Fitting an antibody Fv to an Hpt domain

The site on this Hpt domain-containing protein from Phycisphaerales poses a problem of mixed chemistry. Its helices present glutamates, aspartates and arginines alongside methionines, tyrosines, a leucine and small residues that leave the backbone exposed. A binder gains by covering nonpolar surface, but pays whenever it strips water from a charge without offering a suitable partner.

Target sequence: MSACAIVRGQRGERAMSKQNVNGEPIHSLFADDPEMHELISYFVQELPDRARTVAELWRERNLEDLQRMAHQLKGACGGYGFTPVGVAAERLEDSLKSEADIDAIGEQVTQLIDLCRRVAA

Starting antibody, heavy and light variable domains: VH: EVQLVESGGGLVQPGGSLRLSCAASGFTVSYYAMHWVRQAPGKGLEWVGALENSGDTDYNSNLKSRFTISRDTSKNTVYLQMNSLRAEDTAVYYCARSPGMEGYGYFEYWGQGTLVTVSS VL: DIQMTQSPSSLSASVGDRVTITCRASESISSYLSWYQQKPGKAPKLLIYNANKLQSGVPSRFSGSGSGTDFTLTISSLQPEDFATYYCKQDIFVASTFGQGTKVEIK

Structure prediction before any mutation:
């Protein structure tokens, strides 16, 4: 399966920052593997609760647990074939490990949550 | 139908080693996170560790150095290698499957358990 | 590590009674909590996942509620087959933690 790689964009840096309000669905790279069907369905159903948990941990500034959750999401998204979500989770984990600027972490949390909401079976 | 069957339990002396097996059917074991949970006689449930689809492992911090979880995909089987066994390791050992590739979440399937007795 | 504390440790009730068991986490686990039933000599059986979702095949007299740190398992009308020990488990991280269990005895 090809994830929808084309964001209807504008030229240059505006295309990089622009996204649809609802965003295009993100589908698994493994959607054609029959043994992955149940697992992908489970992950898609679970992910909104995980996104809510990420938001809660950030709101509480519980950075230690946020880092653990980002690490777990990075691994999970790789296995389920949702590469864009995994990349966002990795970026967040790396920023938390390096104690990056709090504004950058907040932006990465928002990006991760938005991507989690676009995941589809 | 998903089934998990543990084997390899028995009587072992303190300081000994034992390898437990969890034979899985109805699913491919390497796709899911697999767990070991133990229960000492008359006691509650204690998580031992997990092996994720990725091959990553995690262990109860009190058991970490003595126990290893592995799998053999060709046999669709997960193992618990227990070394330097102590009397307090006496328990029924269960394998369990959580619903995803990663190890967090509820344990939807359990085996029947296998008893390990550590006694001189 | 996240500690899970169940209350009570045991209780006795009659057939038809409403039974309530509580579970408290030492820190917020959102809604990541599951409940298990274990009968003597048997493996645990999943009843409730994600705090309030009923597992397939589990009778509707079982329900779960709560979020954050405080969770409740309710059996609305206790049946003879509900004599068992009940465990909660936090599901937010791989390193799982069980409550110590609640033994339910039928009078």
């Amino acid at each position: 399966m090809s994830a929808c790689a084309i964001v209807r964009g504008q030229r240059g840096e505006r295309a990089m920052s622009k996204q649809n309000v609802n965003g295009e669905p993100i589908h698994s790279l493994f959607a054609d593997d029959p043994e992955m069907h149940e697992l992908i369905s489970y992950f898609v159903q679970e992910l909104p609760d995980r996104a809510r948990t990420v938001a809660e941990l950030w709101r509480e500034r519980n950075l230690e647990d946020l880092q653990r959750m980002a690490h777990q999401l990075k691994g999970a998204c790789g296995g389920y074939g949702f590469t864009p979500v995994g990349v966002a989770a990795e970026r967040l984990e790396d920023s938390l490990k390096s104690e990056a600027d709090i504004d950058a972490i907040g932006e990465q949390v928002t990006q991760l949550i938005d991507l989690c909401r676009r995941v589809a079976a | 139908e998903v089934q998990l069957v543990e084997s390899g339990g028995g009587l072992v002396q303190p300081g000994g080693s034992l390898r437990l097996s969890c034979a899985a059917s109805g699913f491919t074991v390497s796709y899911y996170a697999m767990h070991w949970v133990r229960q000492a006689p008359g006691k509650g449930l204690e998580w031992v560790g997990a092996l994720e689809n990725s091959g990553d492992t995690d262990y109860n911090s009190n058991l970490k150095s003595r126990f290893t979880i592995s799998r053999d995909t060709s046999k669709n089987t997960v193992y618990l290698q227990m070394n330097s066994l102590r009397a307090e390791d006496t328990a029924v050992y269960y394998c369990a499957r959580s619903p995803g590739m990663e190890g967090y979440g509820y344990f939807e399937y359990w085996g029947q358990g296998t008893l390990v007795t550590v006694s001189s | 590590d996240i500690q899970m504390t169940q209350s009570p440790s045991s209780l006795s009730a009659s057939v038809g009674d409403r039974v309530t068991i509580t579970c408290r986490a030492s820190e917020s686990i959102s809604s990541y909590l599951s409940w298990y039933q274990q009968k003597p000599g048997k493996a645990p059986k999943l009843l409730i996942y994600n705090a309030n979702k009923l597992q397939s095949g589990v009778p509707s007299r079982f329900s779960g509620s709560g979020s954050g740190t405080d969770f409740t398992l309710t059996i609305s009308s206790l049946q003879p087959e509900d004599f068992a020990t009940y465990y909660c488990k936090q599901d937010i991280f791989v390193a799982s933690t069980f409550g110590q269990g609640t033994k339910v005895e039928i009078k």

Residues are numbered sequentially along each chain, not by an antibody convention. All structures here are models, so every effect on binding is a prediction and not a measurement.

At the outset, heavy CDR-H1 lies against target E35, M36, E38 and L39, while CDR-H3 reaches target Y42, R50, Q72 and Y80. The light chain meets the stretch from target E46 to E56, as well as D65 and R68. Each mutant is built on the best design so far and compared with it.

Mutant 1. Heavy E52D leaves predicted affinity about the same. The change shortens an acidic side chain in CDR-H2, and neither version makes a persistent contact with the target. Light F93 picks up packing against target Q72, without a benefit in rank. The starting design stays in place.

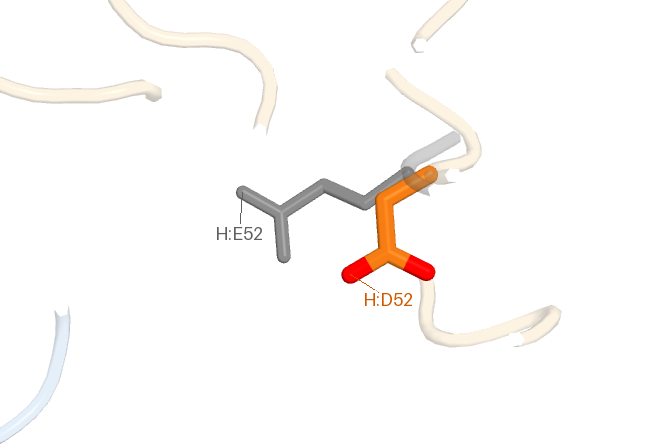
Heavy E52D, with no target residue near enough to draw; in the close-ups, the old side chain is gray, the new one orange and target residues blue. Each close-up shows one of several predicted models, with close polar atoms joined by dashes; the text goes by what most predictions agree on, which may be fewer bonds.

Mutant 2. Heavy P99T with light F93T ranks about level with the start. In CDR-H3, threonine rests against target Y42 just as proline does. In CDR-L3, the smaller threonine gives up the phenylalanine's packing on target D65 and R68. Light Y32 gains target M69, while heavy Y104 loses its hold on target R50. The light F93 contacts may be dispensable, or gains may offset losses. Neither change is kept.

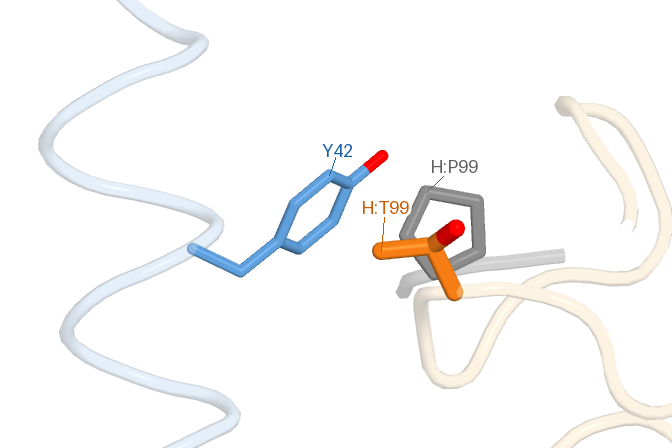
Heavy P99T beside target Y42.

Mutant 3. Combining heavy G100V and light S30E makes no appreciable difference to predicted binding. Valine packs on target Y42 and F43 where glycine hardly reaches the surface, but neighboring heavy M101 loses target M36 and L39. In CDR-L1, serine hydrogen-bonds to target R52, T53 and E56, whereas glutamate bonds to and packs on T53 alone. The pair seems to trade contacts without a net gain, and is set aside.

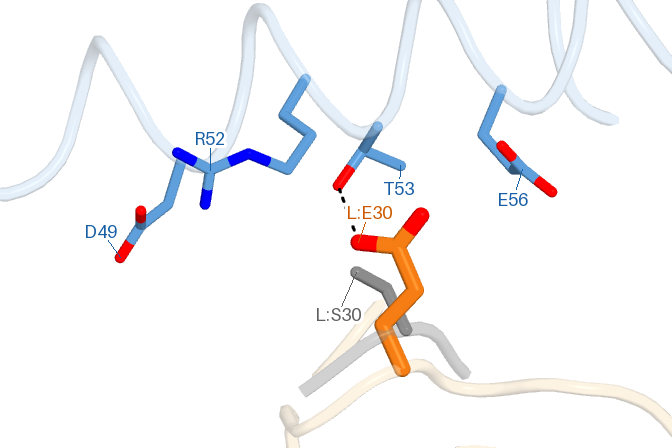
Light S30E with target D49, R52, T53 and E56.

Mutant 4. Heavy P99I together with heavy G100P is expected to reduce affinity. Isoleucine adds target L39 to the existing Y42 contact, and the new proline packs on target Y80. However, the pose shifts, and heavy M101 leaves target M36, L39 and G79 for F43. Moving the rigid proline one place along probably reshapes CDR-H3, though the two changes cannot be separated. Both are dropped.

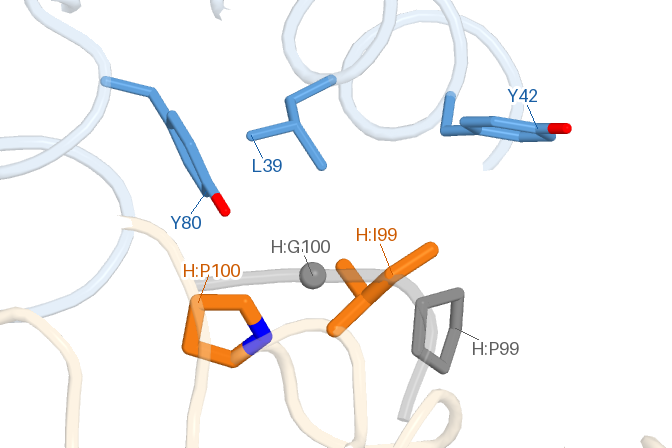
Heavy P99I and G100P with target L39, Y42 and Y80.

Mutant 5. With heavy Y32S and light F93Q, predicted affinity falls sharply. The CDR-H1 tyrosine hydrogen-bonds to target E38 and covers L39, and serine does neither. Glutamine likewise fails to replace light F93 against target D65 and R68. The antibody shifts, and heavy Y104 loses target R50. Since mutant 2 tolerates losing light F93, the heavy tyrosine is the likelier cause, but this is an inference. The start remains the best design so far.

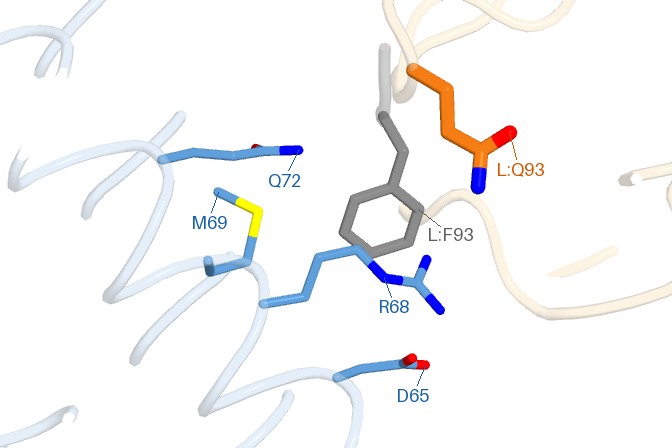
Light F93Q with target D65, R68, M69 and Q72.

Mutant 6. Heavy G100R plus light V94A has essentially no effect on rank. Arginine forms a salt bridge with target E46 that glycine cannot make, but also brings its positive charge close to target R50. Attraction and repulsion may cancel. In CDR-L3, valine only grazes target Q72, and alanine has no lasting contact. The pair is not carried forward.

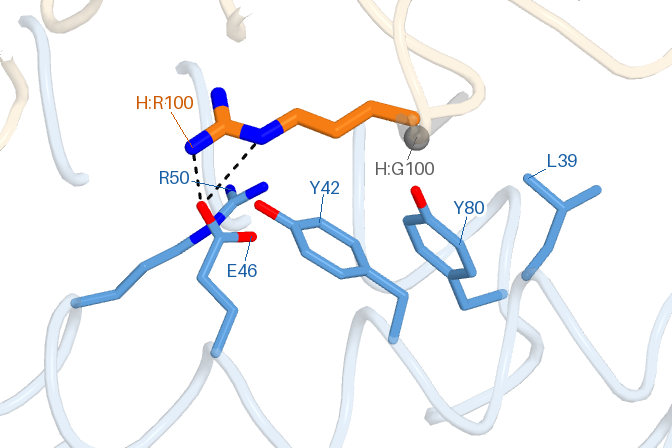
Heavy G100R with target L39, Y42, E46, R50 and Y80.

Mutant 7. Heavy Y31N paired with light F93E is predicted to impair binding. The tyrosine hydrogen-bonds to target D33 and E35 and lies across E35, M36 and L39; asparagine retains only the L39 packing. The light-chain glutamate abandons target D65 and R68 and merely brushes the target's N-terminus. The pose moves, and heavy Y104 no longer packs on target R50 or Q72. Lost aromatic coverage and an acid introduced near target D65 could each contribute. Neither change is retained.

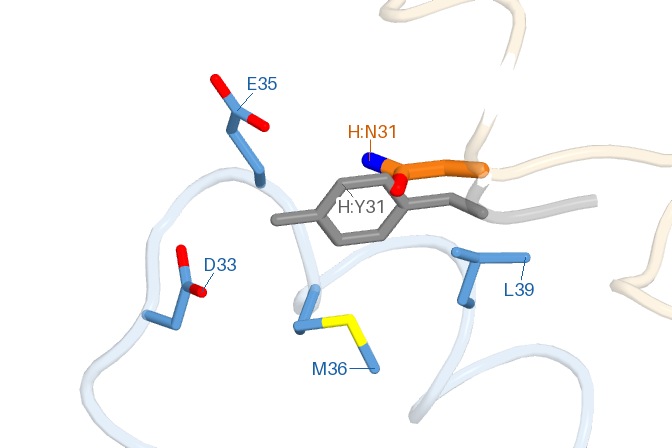
Heavy Y31N with target D33, E35, M36 and L39.

Mutant 8. Light S30N and light F93Y together are neither superior nor inferior by the score. Asparagine loses the serine's hydrogen bonds to target R52, T53 and E56, and tyrosine does not maintain the packing on target D65 and R68. The pose also shifts. The contacts do not explain the steady rank, although it suggests that these two positions are not essential anchors. The start is kept.

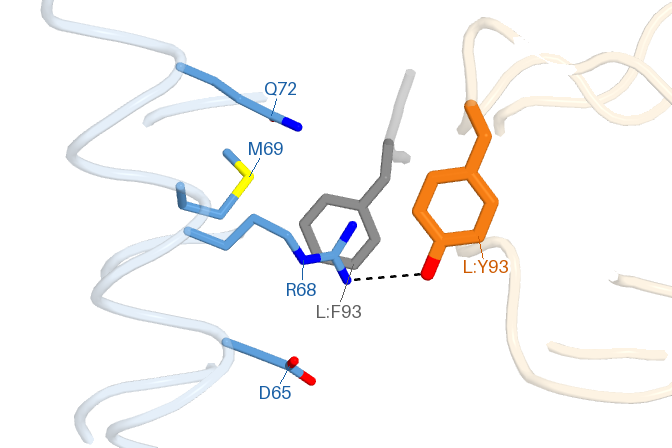
Light F93Y with target D65, R68, M69 and Q72.

Mutant 9. The mutant carrying heavy Y104S and light I92N ranks far worse. Modeling yields no reliable arrangement of the complex, so new contacts cannot be assigned. Beforehand, the CDR-H3 tyrosine hydrogen-bonds to target R50 and packs on R50 and Q72, while the CDR-L3 isoleucine lightly touches target T53, M69 and Q72. Replacing both with small polar residues plausibly removes support from this part of the interface. Both changes are discarded.

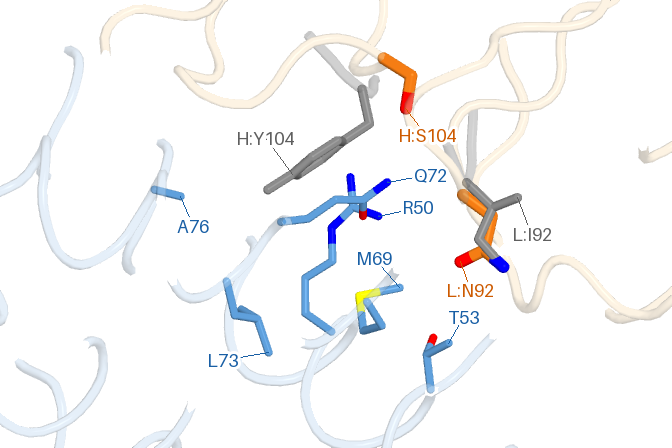
Heavy Y104S and light I92N with target R50, T53, M69, Q72, L73 and A76.

Mutant 10. Heavy E102M is expected to enhance affinity. The CDR-H3 glutamate forms a salt bridge with target R50, hydrogen-bonds to Y80 and packs on A76 and Y80. Methionine instead lies on target G75 and A76, whose small size leaves room for a flexible nonpolar chain. Target R50 loses its hydrogen bond with heavy Y104 but gains bonds to the backbone of light D91 and I92. A likely reading is that the salt bridge does not repay the cost of burying a carboxylate, especially when the arginine can find other partners. This becomes the best design so far.

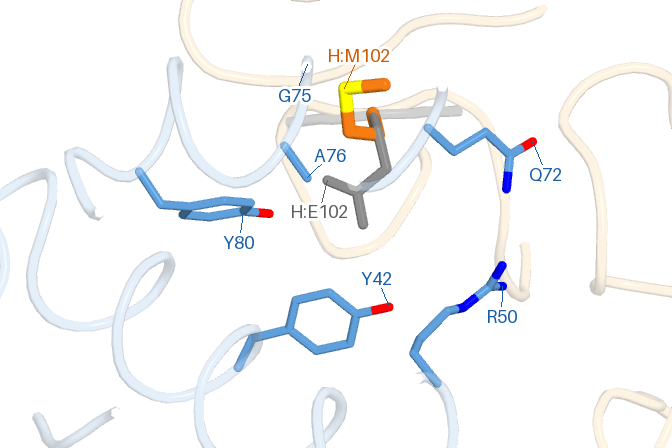
Heavy E102M with target Y42, R50, Q72, G75, A76 and Y80.

Mutant 11. Adding heavy P99G and heavy Y106W leaves predicted binding roughly unchanged. Glycine gives up the proline's packing on target Y42, while tryptophan packs on that ring, which the tyrosine only skims. The pose shifts, and heavy M101 exchanges target M36, L39 and G79 for F43 and E46. One CDR-H3 residue may be compensating for the other at target Y42. The design with heavy E102M alone is retained.

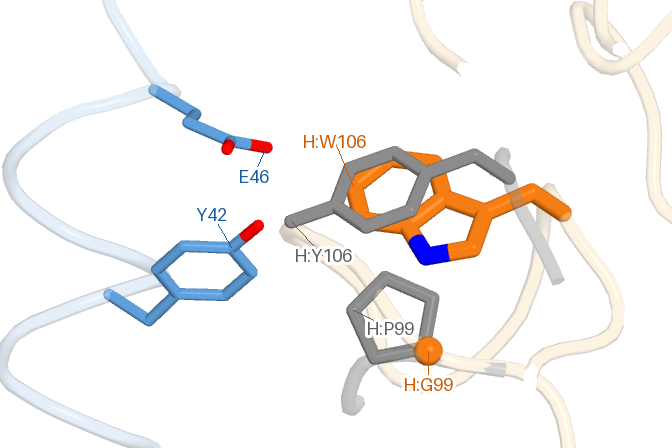
Heavy P99G and Y106W with target Y42 and E46.

Mutant 12. Heavy Y104R is far inferior by the score. Tyrosine packs on target R50 and Q72, whereas arginine makes only glancing contact with R50. As the pose moves, heavy P99, M101 and M102 lose target Y42, L39 and G75, respectively. This single change isolates the position: a neutral ring seems to suit the space beside target R50 much better than another positive charge. The tyrosine stays.

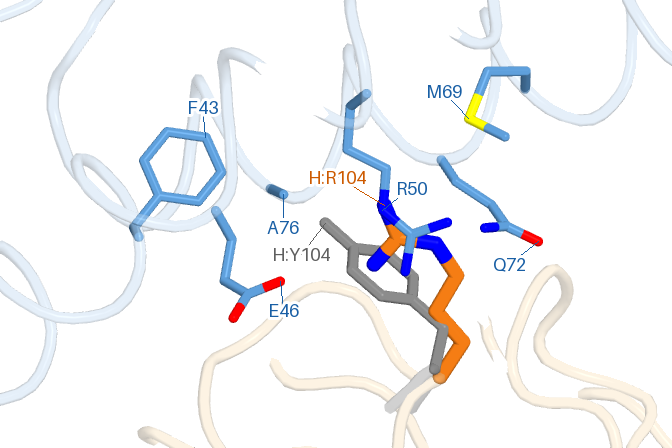
Heavy Y104R with target F43, E46, R50, M69, Q72 and A76.

Mutant 13. Predicted affinity rises with heavy V29I and light Y32F. Neither valine nor isoleucine at the CDR-H1 position contacts the target consistently, and nearby heavy T28 loses its hydrogen bond to target E35. In CDR-L1, tyrosine packs on target D49, R50 and T53 and hydrogen-bonds to D49 and R50. Phenylalanine forgoes those bonds and packs on target E46, D49 and R50. The ring may matter more than its hydroxyl, or isoleucine may help support its own loop; the pairing leaves this open. Both changes join the best design so far.

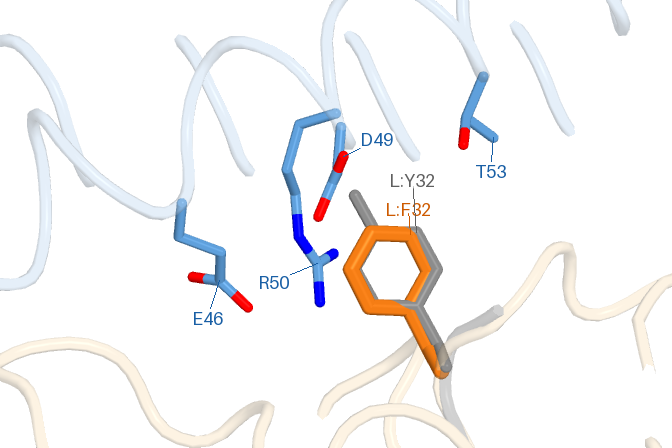
Light Y32F with target E46, D49, R50 and T53.

Mutant 14. Heavy N53F with heavy S98T is predicted to improve binding. In CDR-H2, asparagine has no stable target contact, but phenylalanine reaches target G79. Glycine leaves the helix backbone accessible, offering a plausible seat for a flat ring. Neither serine nor threonine engages the target from heavy position 98, and light I92 loses packing on target M69. The new aromatic contact is the visible gain, though an indirect effect of threonine on CDR-H3 remains possible. Both changes are carried forward.

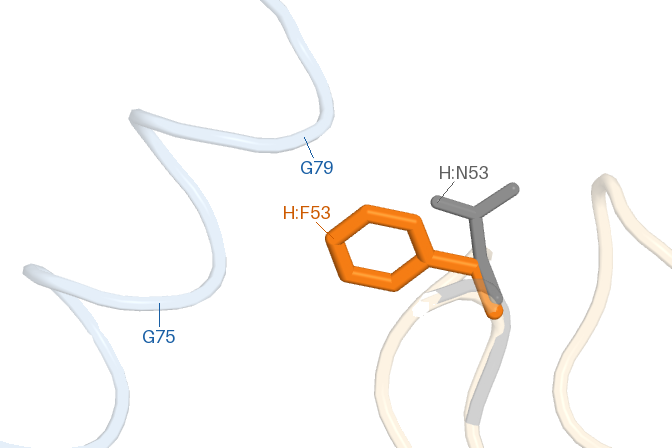
Heavy N53F with target G75 and G79.

Mutant 15. Heavy Y104K combined with light F32L is expected to reduce affinity greatly. Lysine still packs on target R50, but places like charges together and loses Q72. Leucine retains only target T53 from the phenylalanine's contacts with D49, R50 and T53. The backbone bonds from light D91 and I92 to target R50 also disappear. The outcome echoes mutant 12, although here the loss of either ring could contribute. Neither change is kept.

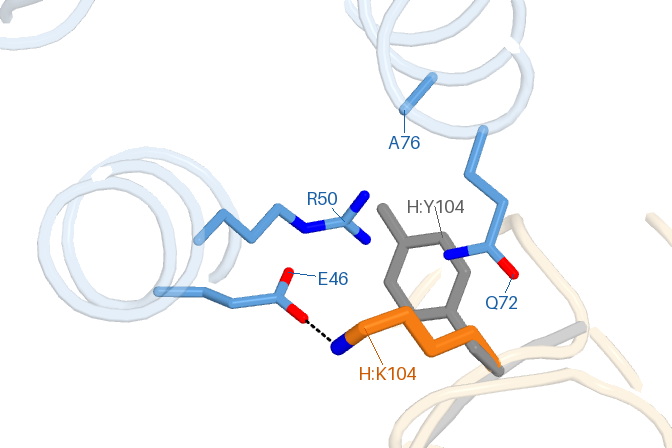
Heavy Y104K with target E46, R50, Q72 and A76.

The best design overall is mutant 14, which carries heavy V29I, N53F, S98T and E102M, plus light Y32F. It ranks far better than the start, and its interface is modeled with confidence.

Final sequence: VH: EVQLVESGGGLVQPGGSLRLSCAASGFTISYYAMHWVRQAPGKGLEWVGALEFSGDTDYNSNLKSRFTISRDTSKNTVYLQMNSLRAEDTAVYYCARTPGMMGYGYFEYWGQGTLVTVSS VL: DIQMTQSPSSLSASVGDRVTITCRASESISSFLSWYQQKPGKAPKLLIYNANKLQSGVPSRFSGSGSGTDFTLTISSLQPEDFATYYCKQDIFVASTFGQGTKVEIK

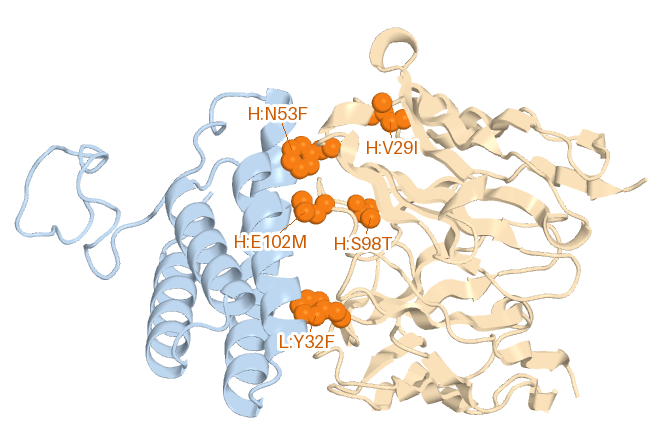
The whole final complex, with the target pale blue, the binder pale orange and side chains that differ from the start as orange spheres.

The predictions favor a binder that surrounds target R50 with neutral partners: tyrosine at heavy 104, an aromatic ring at light 32, and the backbone of light D91 and I92. They also favor nonpolar coverage of target G75, A76 and G79. Methionine at heavy 102 is supported by a single change, while phenylalanine at heavy 53 is supported only as part of a pair. Heavy Y31, Y32 and M101 cover the patch around target M36 and L39, with M101 also reaching G79 and Y80. Heavy P99 and Y106 rest on target Y42, and heavy T28 and light N50 supply hydrogen bonds to target E35 and E46.

Heavy 52 and light 30 and 93 appear more forgiving. The predictions argue against a positive charge at heavy 104 and against keeping the acid at heavy 102 merely for its salt bridge. On the less direct evidence of paired changes, they also discourage shrinking the interface's tyrosines to small polar residues or moving the CDR-H3 proline to heavy 100.